Mutating a minibinder against a dinitrogenase iron-molybdenum cofactor biosynthesis domain-containing protein

The target is a dinitrogenase iron-molybdenum cofactor biosynthesis domain-containing protein from Syntrophobacteraceae.

Target sequence: MPETTMPFEEGFLKVAIPRFGPDIAPHFATAPEILLCVVHKGRVRLRMPLDVAQQGMQQKLEKVLALGVQVFICGAIEERARVFLERRGIRVLTDRSGPVAEIVRRFALEEGTKKPPSPRPTL

Starting binder sequence: MKEFLKLLYKLKKIAKKAGNKKAYEEIKKKIEEIKEGRIEFNDEFFDEFNELFNALANGASDEDLNVKLNFVIALESYVEKSKAKQ

Backbone model:
């Protein structure tokens, strides 16, 4: 039955990014906040910081699931947590660092074009 | 009544529950503008709602957060459909 919606063609992605201040958290397990974003057609349409400082890793994982997150962008992540998310169909992008605002903006642009990143972007 | 208006009414209730008078009045105003066809769905509109949503995120339950997420998705879908009907 051709009623299945193609997620990348609809273009809506819920993205979760554990952060420490303005930067992606170096380690997911200890991140005090998760930035929840909605990305559509190359743009970030929502940025909603969630306070998770009082939550353990399993509680953070369950929140990510409860909110219907599709993409998880993080720094270091324990293998058990990564497998938990991936087994549930969540794309996990690891070993990122730096400002979350830059990371999510670049992600949105790349998803909007549906291309691999160019080695040398044109202006 | 469109699906995104139902979600926007829910967001208004969430703002009232949170005691956030500023967000409540802004959502109420947006509802009226949408119903009267006086609103333009552009990047400025989404930026304004992004600010409103952030004001309501602190202390919100997962259910309330999902209302906010679904509203953004429903609104963007409505905007896409409106362009296609041109």

All structures and binding effects described here are computed, and none has been measured.

Is changing the binder's asparagine 66 to glutamate a good idea or a bad idea for binding?

Result: A bad idea; predicted binding drops, and the starting design remains the running best. In the binder's fourth helix, Asn66 hydrogen-bonds to the backbone of the target's Ala66 and rests against its Leu67. The mutant cannot be placed reliably on the target. Glutamate is longer and lacks an amide to donate a hydrogen bond, which may be the problem.

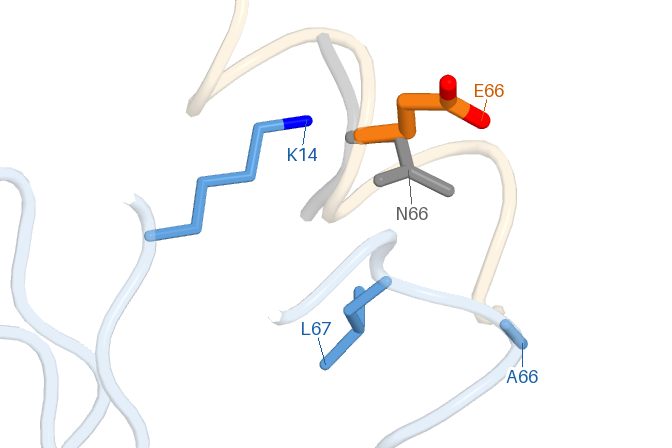
Asparagine 66 to glutamate near the target's Lys14, Ala66 and Leu67, with the old side chain gray, the new one orange and target residues blue. Each close-up shows one of several predicted models, with close polar atoms joined by dashes; some don't hold up in repeat predictions, and the text doesn't count them.

What happens to binding in the mutant combining glutamate 76 to serine with glutamate 80 to threonine?

Result: It is predicted to go down. Further along the fourth helix, Glu76 touches the target's Phe12, hydrogen-bonds to His40 and forms a salt bridge with Arg45, while Glu80 lies against His40 and pairs with Lys41. No trustworthy bound structure emerges for the mutant. Shortening both side chains may give up too much contact, but their separate effects are unknown.

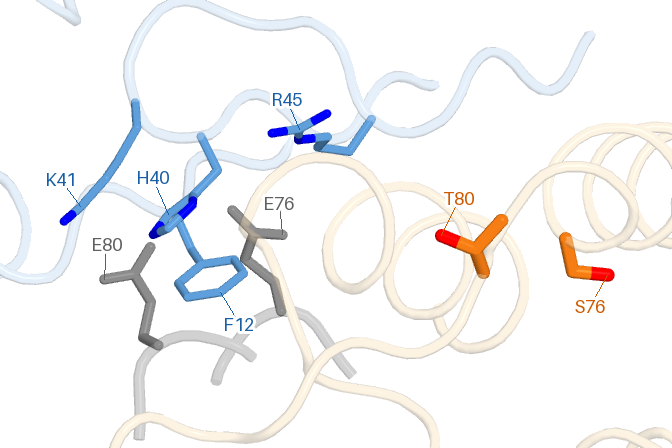
Glutamate 76 to serine and glutamate 80 to threonine, overlaid on the earlier pose, with the target's Phe12, His40, Lys41 and Arg45.

What are asparagine 50 to tryptophan and isoleucine 73 to glutamine together likely to do to binding?

Result: Diminish it, according to the prediction. Asn50, in the binder's third helix, touches the target's Leu46 and hydrogen-bonds to the backbone of Arg47, and Ile73, in the fourth, meets the target's Phe12. How the mutant would sit is uncertain. Tryptophan may be too bulky beside the target's strand, or glutamine too polar for the phenylalanine ring.

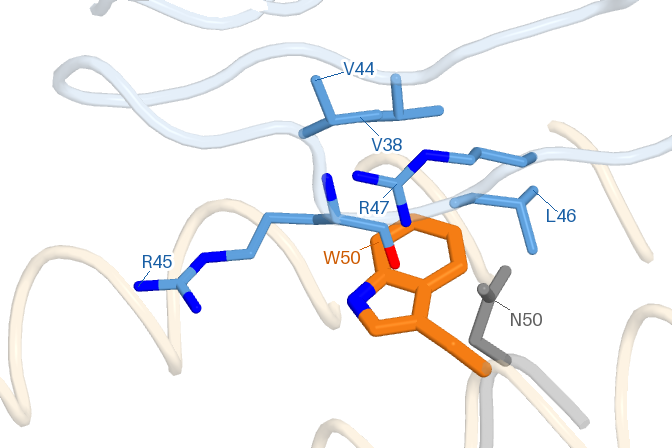
Asparagine 50 to tryptophan, overlaid on the earlier pose, with the target's Val38, Val44, Arg45, Leu46 and Arg47.

Suppose asparagine 66 to aspartate were introduced into the binder. What would happen to its binding?

Result: It would be expected to weaken, and no convincing complex is found. Aspartate is nearly the same size as asparagine, so glutamate's extra length is probably not the whole story. Neither acid can donate a hydrogen bond to a backbone carbonyl, as Asn66 presumably does at the target's Ala66.

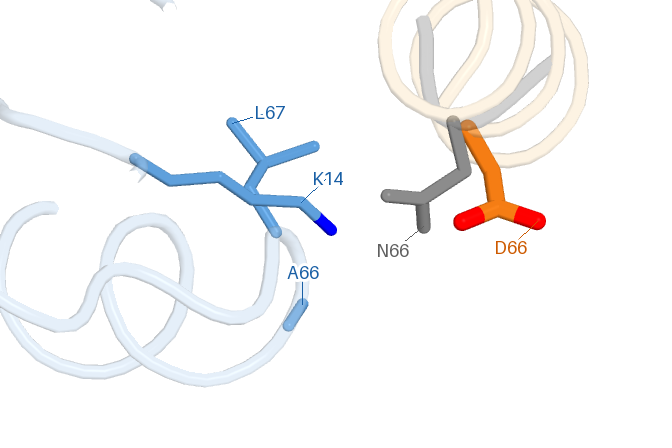
Asparagine 66 to aspartate, overlaid on the earlier pose, with the target's Lys14, Ala66 and Leu67.

How would you characterise the binding outcome of glutamate 76 to lysine?

Result: Impaired predicted binding, with the mutant's position on the target left in doubt. Glu76 interacts with the target's Phe12, His40 and Arg45. Lysine brings a positive charge to the spot facing that arginine, so repulsion is a plausible cause.

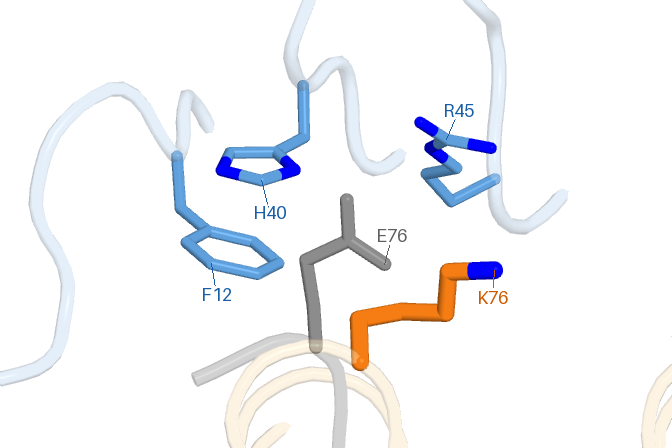
Glutamate 76 to lysine, with the target's Phe12, His40 and Arg45.

Is glutamate 80 to histidine a good idea or a bad idea for binding?

Result: A good idea; predicted affinity rises sharply, and this mutant becomes the running best. His80 still lies against the target's His40 but gives up the contact and salt bridge with Lys41, while the binder's Ser77 now reaches the target's Phe12. A ring may suit His40 better than a carboxylate does, though the contacts hardly explain so large a gain.

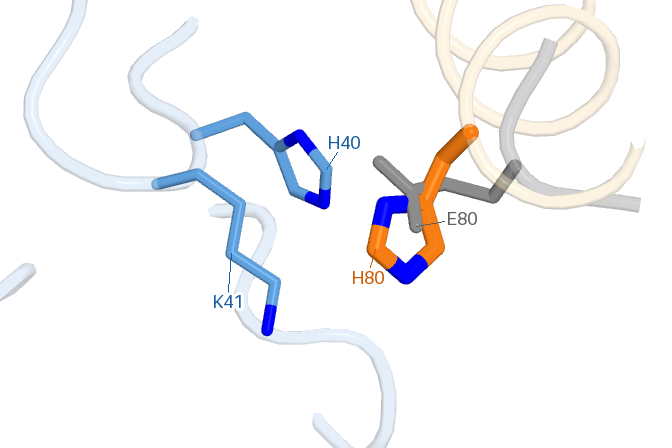
Glutamate 80 to histidine, with the target's His40 and Lys41.

What happens to binding in the mutant with aspartate 43 to tryptophan and aspartate 62 to glutamine?

Result: It falls steeply in the prediction, compared with the His80 running best. Asp43, in the third helix, forms salt bridges with the target's Arg43 and Arg45. Asp62, in the fourth, pairs with the target's Lys63 and touches Ala66. The mutant has no dependable binding mode. Removing acids that face basic residues is a likely cause, although tryptophan's bulk could contribute and neither mutation is tested alone.

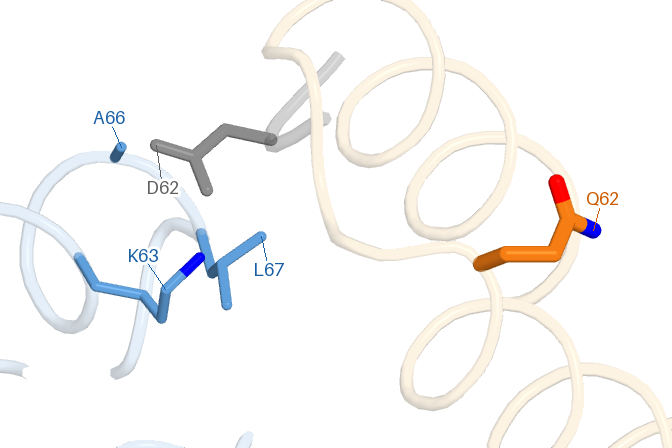
Aspartate 62 to glutamine, overlaid on the earlier pose, with the target's Lys63, Ala66 and Leu67.

What is the pairing of asparagine 66 to aspartate with histidine 80 to tyrosine likely to do to binding?

Result: Greatly diminish it, as modelled. Asp66 trades the contacts with the target's Ala66 and Leu67 for a salt bridge to Lys14. Tyr80 touches the target's Lys41 as well as His40, and the binder's Asn50 adds a hydrogen bond to the backbone of the target's Arg45. These new contacts evidently do not compensate. Aspartate is a suspect because it also fares worse alone in the starting design, but tyrosine's share is unknown.

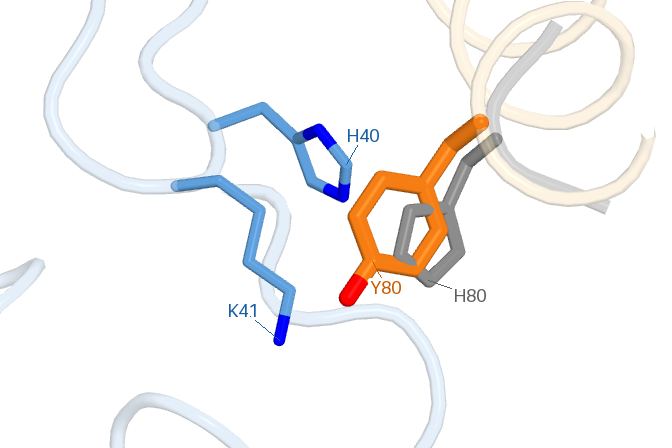
Histidine 80 to tyrosine, with the target's His40 and Lys41.

Suppose the binder carried asparagine 66 to leucine. What would happen to its binding?

Result: It would be expected to weaken severely, and the bound arrangement becomes unclear. Leucine might seem a good partner for the target's Leu67, but its side chain cannot hydrogen-bond to the backbone of Ala66. With both acids also faring poorly, the neutral amide appears to be what this position needs.

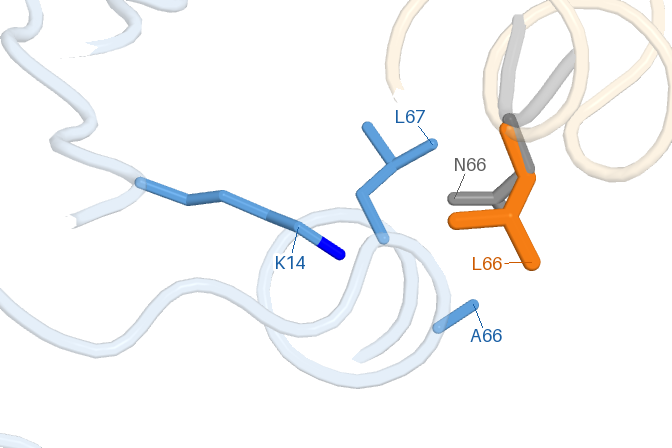
Asparagine 66 to leucine, with the target's Lys14, Ala66 and Leu67.

How would you characterise the binding outcome of valine 72 to isoleucine?

Result: Essentially unchanged predicted binding, so the running best keeps valine. Either side chain reaches from the fourth helix to the target's Val38, Arg45 and Leu46. Elsewhere, the binder's Asn50 gains a hydrogen bond to the Arg45 backbone, and its Lys68 loses touch with the target's Met48. The site seems to accept an extra carbon without rewarding it.

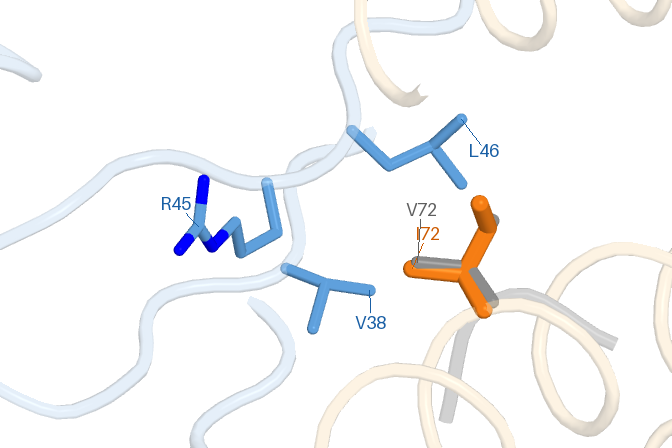
Valine 72 to isoleucine, with the target's Val38, Arg45 and Leu46.

Is lysine 68 to tyrosine a good idea or a bad idea for binding?

Result: A good idea; computed affinity rises, and Tyr68 joins His80 in the running best. Both lysine and tyrosine lie against the target's Met48, but an aromatic ring probably offers methionine a broader, better-matched surface. The gain comes even though the binder's Leu69 loses contact with Met48 and its Ser77 with the target's Phe12.

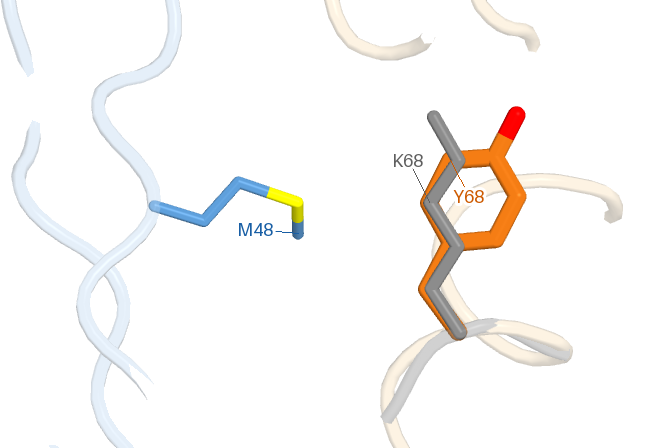
Lysine 68 to tyrosine, with the target's Met48.

What happens to binding in the glutamate 76 to threonine mutant?

Result: It is predicted to stay about the same, and the mutation is not kept. Thr76 still touches the target's Phe12 and His40, but loses the hydrogen bond to His40 and all contact with Arg45, including the salt bridge. Those polar links look dispensable here, so the earlier trouble with lysine more likely reflects its positive charge or length than the missing acid.

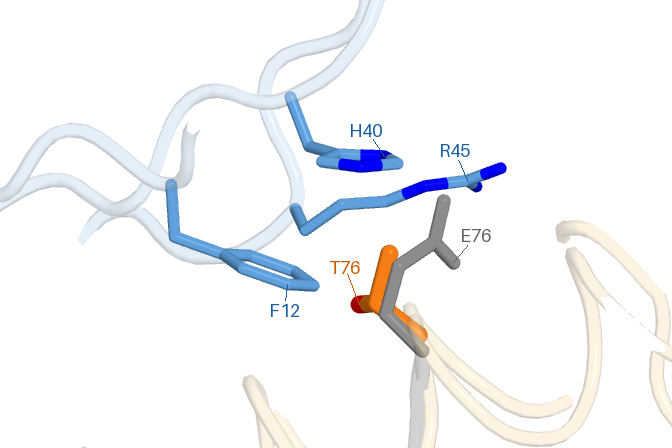
Glutamate 76 to threonine, with the target's Phe12, His40 and Arg45.

What is leucine 69 to lysine likely to do to binding?

Result: Diminish it drastically, in the prediction. The binder's Leu69 nestles against the target's Lys14, Leu36 and Leu67, whereas the mutant finds no credible fit. Lysine would put a charge among the leucines and close to another positive side chain, both probably costly.

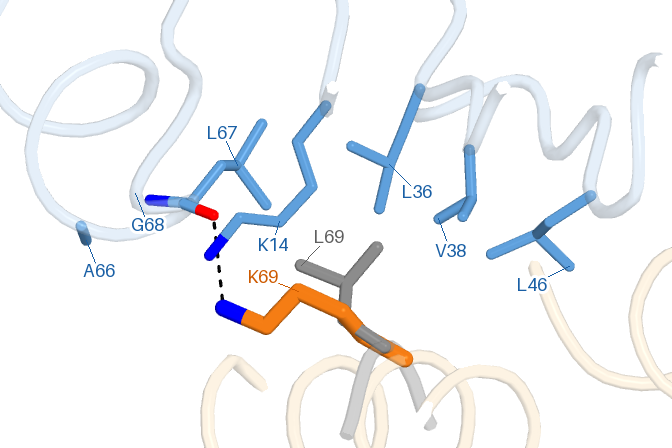
Leucine 69 to lysine, with the target's Lys14, Leu36, Val38, Leu46, Ala66, Leu67 and Gly68.

Suppose leucine 65 to alanine were introduced. What would happen to binding?

Result: It would be expected to become far weaker. One helical turn from Leu69, the binder's Leu65 covers the target's Met48, Leu50 and Leu67. The mutant cannot be positioned with any certainty. Alanine's methyl group is presumably too small to fill this hydrophobic patch.

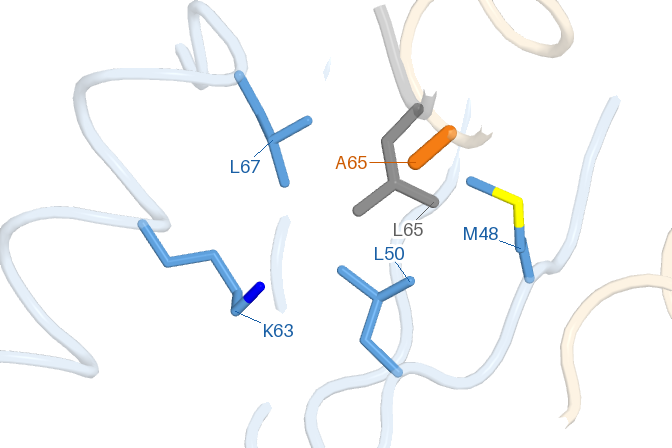
Leucine 65 to alanine, with the target's Met48, Leu50, Lys63 and Leu67.

How would you characterise the binding outcome of valine 72 to isoleucine together with serine 77 to lysine?

Result: Improved predicted binding, and both mutations enter the running best. Ile72 keeps valine's contacts with the target's Val38, Arg45 and Leu46. Ser77 only grazes the target's Glu10 and Phe12, whereas Lys77 lies against Phe12, perhaps helped by its long hydrocarbon stem. Isoleucine alone made little difference earlier, which points toward lysine, but that comparison predates Tyr68 and lysine is never tested alone.

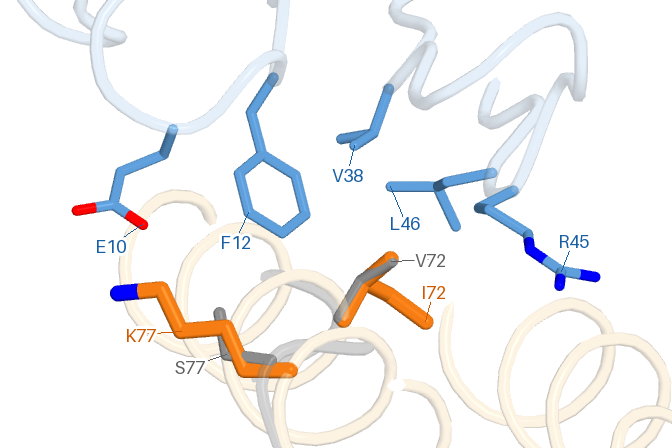
Valine 72 to isoleucine and serine 77 to lysine, with the target's Glu10, Phe12, Val38, Arg45 and Leu46.

With Ile72 and Lys77 in place, is glutamate 76 to threonine a good idea or a bad idea for binding?

Result: Neither, really. Predicted binding holds steady, and the running best keeps glutamate. Thr76 again touches the target's Phe12 and His40 while giving up the His40 hydrogen bond and the links to Arg45. The binder's Asp43 gains a salt bridge with the target's Arg43, which may offset some of the loss.

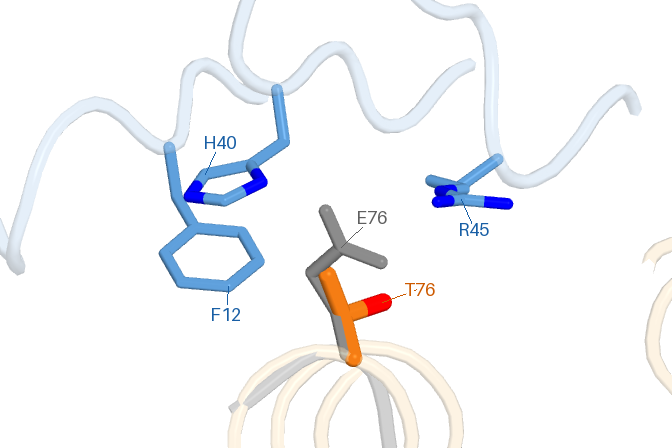
Glutamate 76 to threonine, with the target's Phe12, His40 and Arg45.

The best design overall carries lysine 68 to tyrosine, valine 72 to isoleucine, serine 77 to lysine and glutamate 80 to histidine. It is predicted to bind far better than the starting design, and its interface is modelled with confidence.

Final binder sequence: MKEFLKLLYKLKKIAKKAGNKKAYEEIKKKIEEIKEGRIEFNDEFFDEFNELFNALANGASDEDLNVYLNFIIALEKYVHKSKAKQ

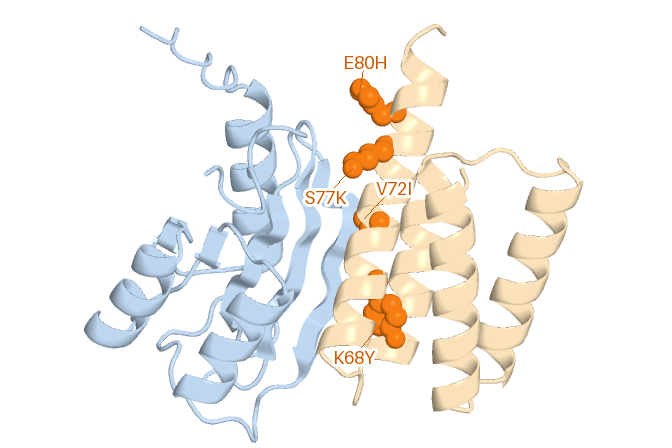
The whole final complex, with the target pale blue, the binder pale orange and the side chains that differ from the start as orange spheres.

Against this target, the predictions favor a hydrophobic face on the binder's fourth helix. Leu65 and Leu69 cover the target's Leu36, Met48, Leu50 and Leu67 between them, with tyrosine at 68 beside Met48 and valine or isoleucine at 72 over Val38 and Leu46. Position 66 does best as asparagine, bonded to the target's backbone.

Toward the target's Phe12, His40 and Lys41, the predictions favor histidine at 80, although in the final model it touches Lys41 rather than His40. Lysine at 77 is favored in company with Ile72, and position 76 accepts glutamate or threonine. The binder's Asp43 and Asp62, facing basic residues, and its Asn50 and Ile73 seem worth keeping, though each is changed only as part of a pair.

The predictions argue against shrinking Leu65, placing lysine at 69 or 76, and replacing Asn66 with an acid or leucine.